Designing a minibinder against a Nocardia YbaB/EbfC protein

A phenylalanine on a helix, one turn past a proline, is the most distinctive residue of this site on the target, a YbaB/EbfC family nucleoid-associated protein from Nocardia. The binder was a helical minibinder of 69 residues.

Target sequence: MVSSMDELQEQVRRQLYRFQDLSDQMAAVRGRETSEDGAVTVEVDGNGALQDLRFSSAVSRMTPAEFERAVVGTSAAAARRAFERRAEIVNRFNEETAG

Starting binder: MSKTLRLTKKALERLAKARAMDKKTAKKLVYEALGDLLEDAEDSDEWDDALERIVIKLIEISEEMAKKA

All structures and binding effects here were computed rather than measured, so experiments could disagree. Each candidate carried replacements in the best binder so far, which I call the parent.

1. Let's talk about I54→H. It was predicted to hurt binding. This put a polar ring in place of a branched hydrocarbon in binder helix 3. Neither version could be placed reliably on the target, so no contacts explained the drop. The starting design remained the parent.

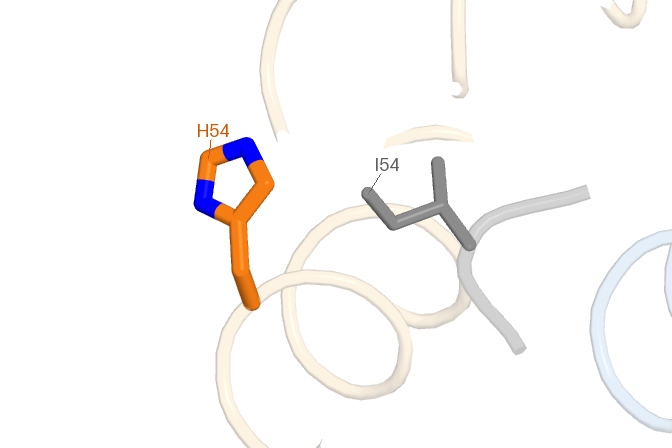
I54→H with the old binder laid onto the new pose, the old side chain gray and the new one orange; target residues, otherwise blue, are too distant to appear. Throughout, dashed lines are the polar contacts of just the one model drawn; the discussion ignores those that don't recur across predictions.

2. The predicted affinity conferred by R6→E exceeded that of the parent. The replacement reversed a charge in binder helix 1, and the binder now had a credible position on the target. E6 itself made no consistent contact, so the benefit may have been indirect. It was carried forward.

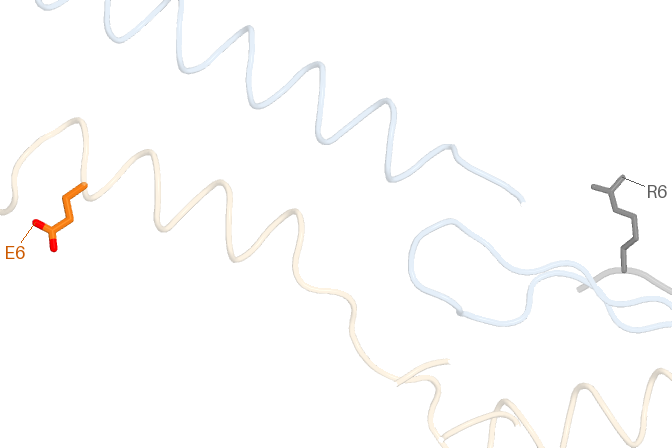
R6→E with the old binder laid onto the new pose and no target residue near enough to draw.

3. M1→S, applied to this parent, yielded a tighter binder in the prediction. Neither methionine nor the small, polar serine held onto the target from the binder's N-terminus. Binder L7 did gain a hydrophobic contact with target L16, which may have contributed. S1 was kept.

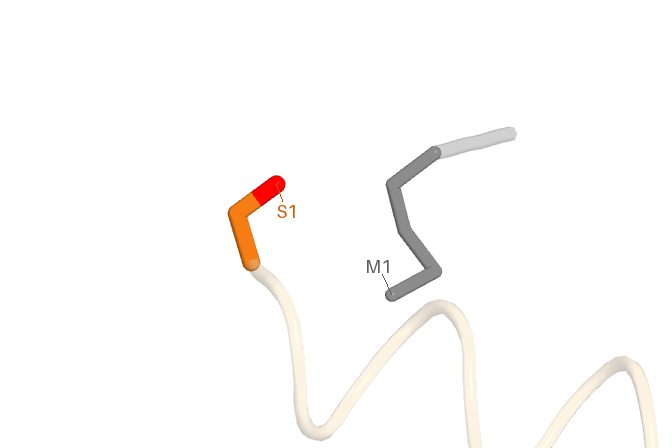
M1→S with the old binder superposed on the new pose and no target residue within drawing range.

4. With L5→V + W47→F in place, the parent was expected to be the better binder by far. Position 5, in binder helix 1, had no lasting contact either way. In helix 3, W47 had spread across target M62, T63, P64 and F67, whereas the smaller phenylalanine reached only F67. Binder L37 also lost target V59. Reduced packing was a plausible cause, though this pair could not assign blame. It was discarded.

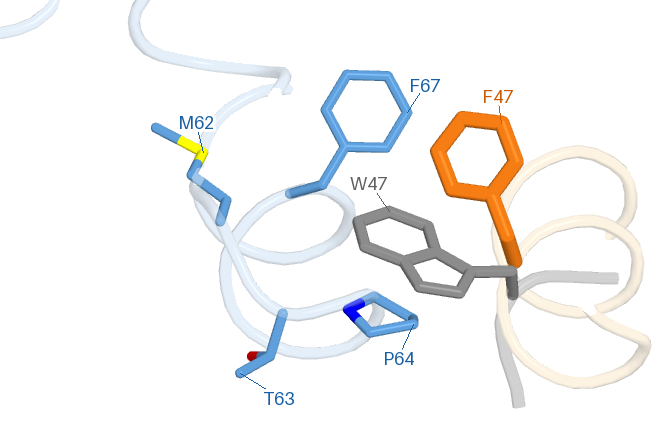
W47→F beside target M62, T63, P64 and F67.

5. The A50→P + I61→S variant was modelled to engage the target far less strongly than the parent did. In binder helix 3, A50 had rested against target P64, and I61 against target S75 and A76. The variant had no dependable binding mode. Proline can disrupt a helix and serine removes hydrophobic surface, so either could have been responsible. Neither was kept.

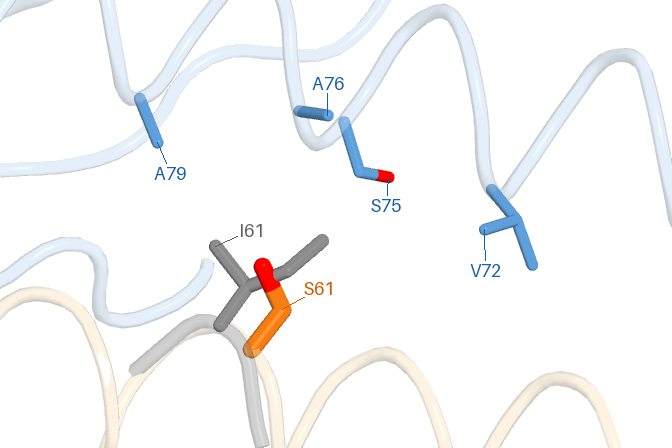
I61→S beside target V72, S75, A76 and A79.

6. Next, consider K57→I. It was predicted to hurt binding badly. K57, in binder helix 3, had lain against target V72, but with isoleucine the binder's placement became uncertain. Lysine offers a flexible hydrocarbon stem with a charged tip, which a short, branched residue perhaps could not mimic. The parent stayed.

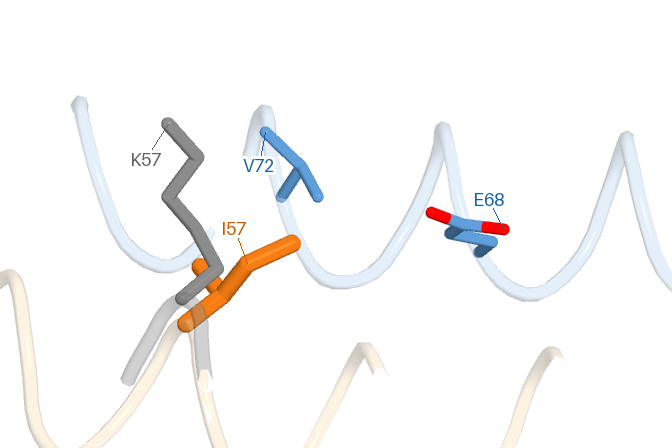
K57→I beside target E68 and V72.

7. The computed affinity conferred by W47→F alone trailed the parent's by a wide margin. The binder's tryptophan had covered target M62, T63, P64 and F67, and with phenylalanine no convincing complex emerged. Shrinking this ring was therefore enough to damage this parent, without L5→V. The candidate was dropped.

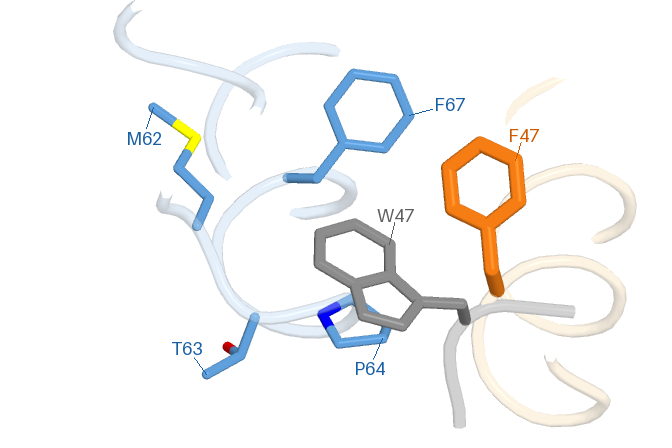
W47→F with target M62, T63, P64 and F67 drawn.

8. W47→F + L58→I, applied to the same parent, yielded a tighter predicted binder. This time binder F47 sat against target T63, P64 and F67, though not M62. Further along helix 3, L58 had only grazed target L50 and S75, while I58 settled against L50. Binder M21 gained target A49, and binder D43 gained target P64 as binder A50 lost it. Comparison with candidate 7 credited the rescue to L58→I, perhaps because its different branching reseated the helix. Whether F47 itself added anything remained unknown. Both replacements were carried forward.

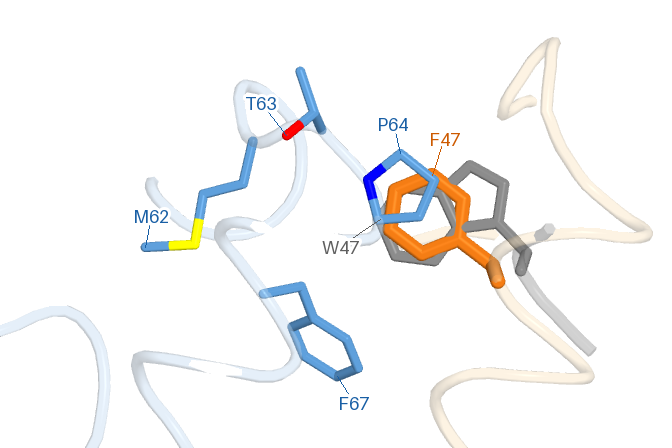
W47→F shown with target M62, T63, P64 and F67.

9. Once L51→V + A66→V went in, the parent was outperformed in predicted binding. Both positions lay in binder helix 3. L51 had pressed against target F67, which the shorter valine only brushed, and binder L38 lost F67 too. Near the helix's end, V66 made firm contact with target N47, which alanine had scarcely reached. That gain may have outweighed the losses, but neither replacement was isolated. Both were kept.

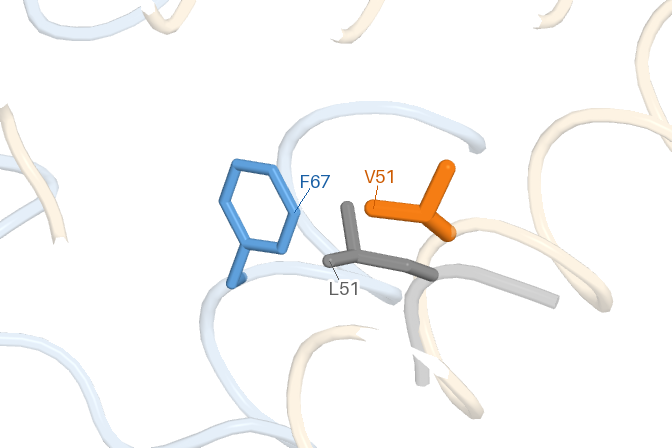
L51→V beside target F67.

10. The K68→N variant was predicted to engage the target about as strongly as the parent did. At the end of binder helix 3, lysine had leaned on target F83, while the shorter asparagine merely skimmed F83 and R86. Binder L15 picked up target S23, possibly compensating. The parent was retained.

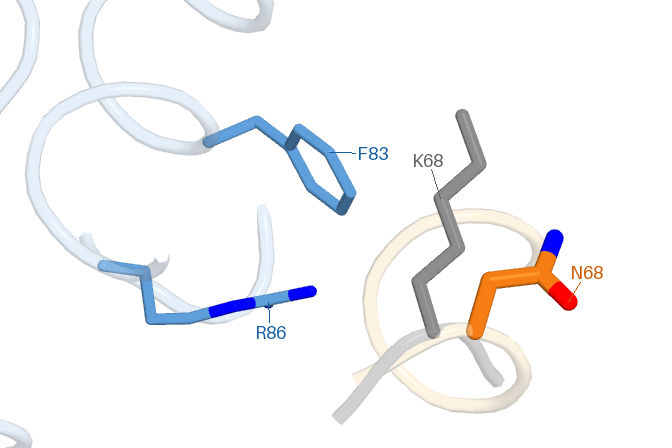
K68→N beside target F83 and R86.

11. Let's look at A50→P by itself. It severely hurt modelled binding. In this parent, binder A50 again sat against target P64, and with proline no trustworthy arrangement was found. Proline lacks the amide hydrogen that a helix uses for hydrogen bonding, so it probably distorted helix 3 at the interface. Alanine stayed.

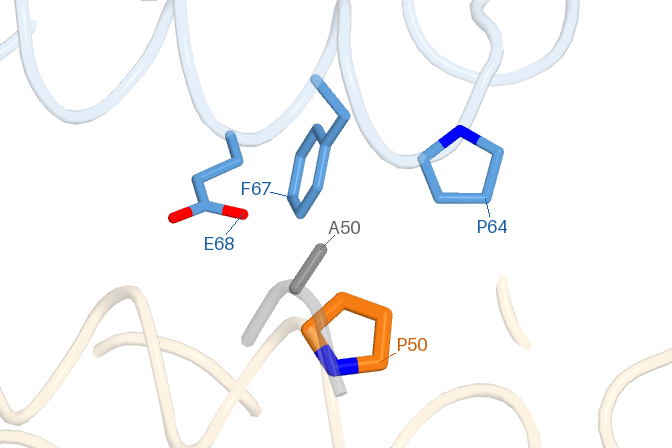
A50→P beside target P64, F67 and E68.

12. The expected affinity conferred by L5→V + I61→S roughly equalled the parent's. Binder position 5 still had no regular partner. S61 gave up isoleucine's packing against target S75 and A76 for a faint touch on A79, and binder L7 lost target L16. Those contacts seemed dispensable here, but the pair was not adopted.

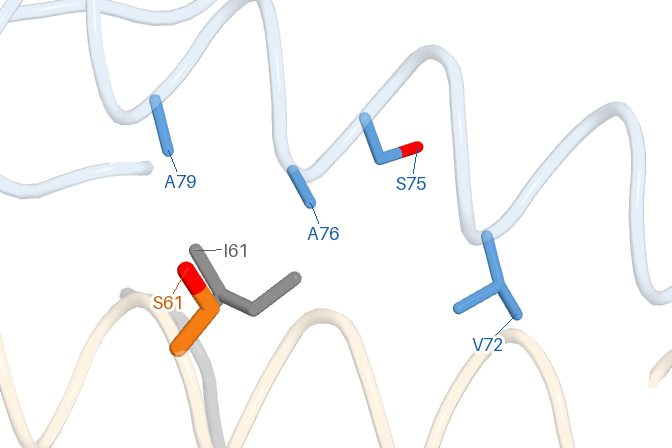
I61→S with target V72, S75, A76 and A79 drawn.

13. T4→I + L5→V yielded a binder computed to be about equivalent to the parent. In binder helix 1, T4 had lightly touched target V12 and L16, and I4 touched target L8 just as lightly. V5 formed nothing lasting. Trading marginal contacts apparently mattered little, and the parent stood.

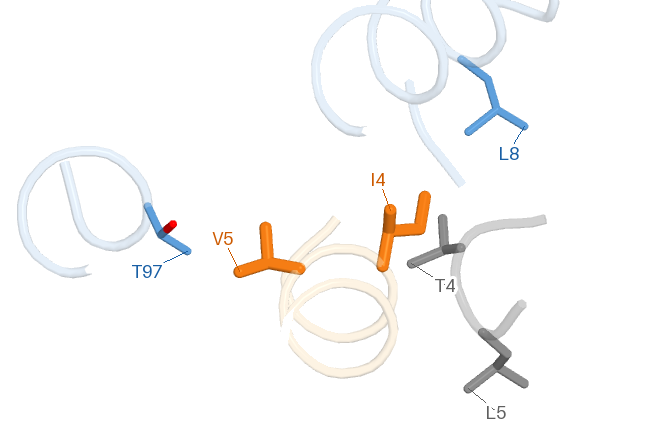
T4→I + L5→V with the old binder laid onto the new pose, showing target L8 and T97.

14. With L7→I + A50→P introduced, the parent remained much the better predicted binder. Binder L7 had met target L16, and binder A50 target P64, but the variant could not be positioned with confidence. Proline alone had already done comparable damage, so the effect of L7→I in helix 1 could not be read. Both were discarded.

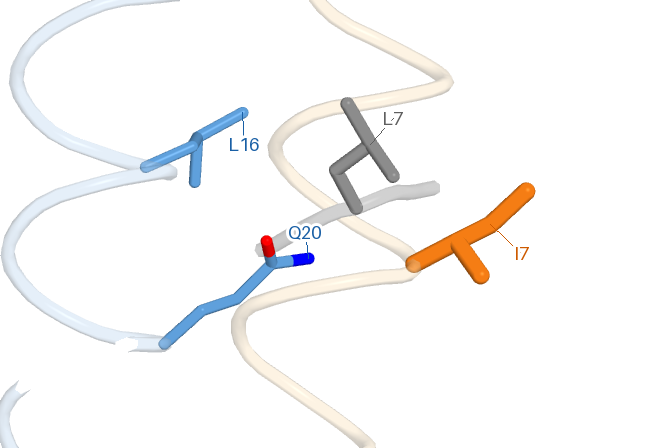
L7→I with the variant laid onto the parent's pose, showing target L16 and Q20.

15. The L38→R variant engaged the target less strongly than the parent in the prediction. From a binder loop, L38 had nestled against target V59 and S60. Arginine found no stable partner, and binder F47 lost target T63. A long, charged side chain probably suited this small, uncharged patch poorly. Leucine was retained.

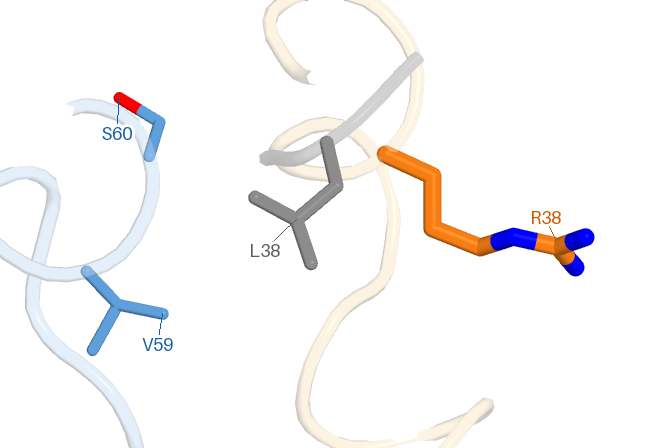
L38→R beside target V59 and S60.

16. Now take L5→V + A50→P. It was predicted to hurt binding greatly. Binder L5 had no persistent contact to lose, whereas A50 had adjoined target P64, and the variant's docking was unresolved. As elsewhere, proline in helix 3 was the likely cause. The parent was unchanged.

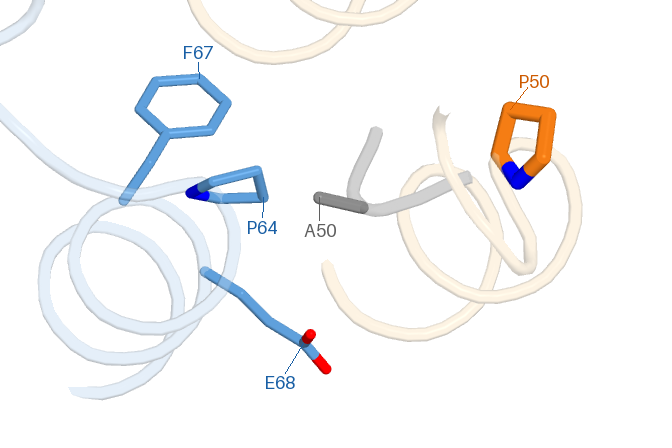
A50→P with the variant laid onto the parent's pose, showing target P64, F67 and E68.

17. The modelled affinity conferred by I54→N fell far short of the parent's. In binder helix 3, I54 had fitted against target F67, E68 and V71, and asparagine left no reliable complex. Burying a polar amide against this largely hydrophobic surface was probably costly, consistent with histidine's poor showing in candidate 1. Isoleucine stayed.

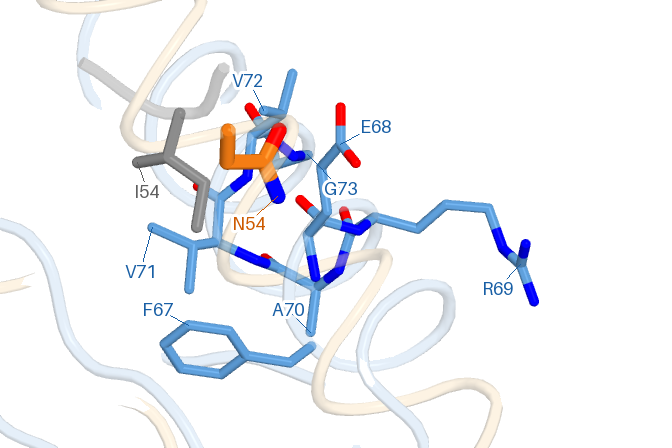
I54→N with the variant laid onto the parent's pose, showing target residues including F67, E68, V71 and V72.

18. I61→S, applied alone, yielded a binder predicted to be roughly equivalent to the parent. Contact with target S75 and A76 again gave way to a glancing approach to A79. This tolerance pointed to proline as the problem in candidate 5, although that candidate had an earlier parent. Serine was not adopted.

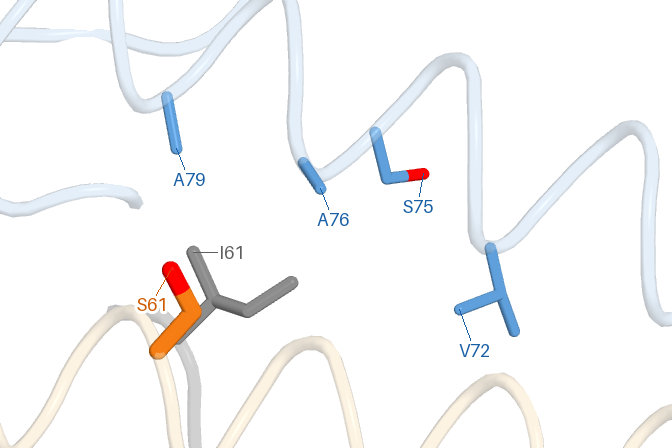
I61→S shown with target V72, S75, A76 and A79.

The best design overall was candidate 9, carrying M1→S + R6→E + W47→F + L51→V + L58→I + A66→V. It was predicted to bind far better than the start, with a confidently modelled interface.

Final binder: SSKTLELTKKALERLAKARAMDKKTAKKLVYEALGDLLEDAEDSDEFDDAVERIVIKIIEISEEMVKKA

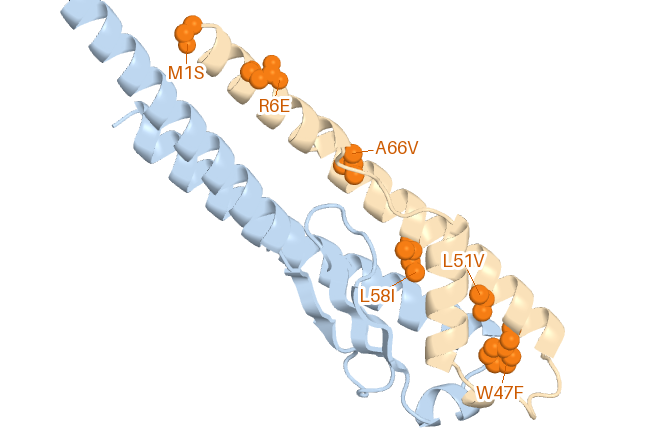
The whole final complex, with the target pale blue, the binder pale orange and side chains that differ from the start as orange spheres.

For this target, the predictions favored hydrophobic packing around its F67 and P64. On the binder, that meant a nonpolar I54, a small, helix-friendly A50, and an aromatic residue at 47, where phenylalanine succeeded only alongside I58 against target L50. They also favored binder L38 against target V59 and S60, and binder K57 against target V72. Binder V66 on target N47 was favored as part of a pair with V51, while S1 and E6 helped without steady contacts of their own.

The final model also placed binder L34 against target F55 and F67, and binder M65 between the target's G46 to G48 loop and its A79, A82 and F83. Salt bridges joined binder R14 to target D24 and binder R53 to target E68. None of these binder residues was varied, so their importance was untested.

Binder positions 4, 5, 61 and 68 tolerated the replacements tried. The predictions argued against proline at 50, polar residues at 54, isoleucine at 57, arginine at 38, and shrinking W47 without the accompanying change at 58.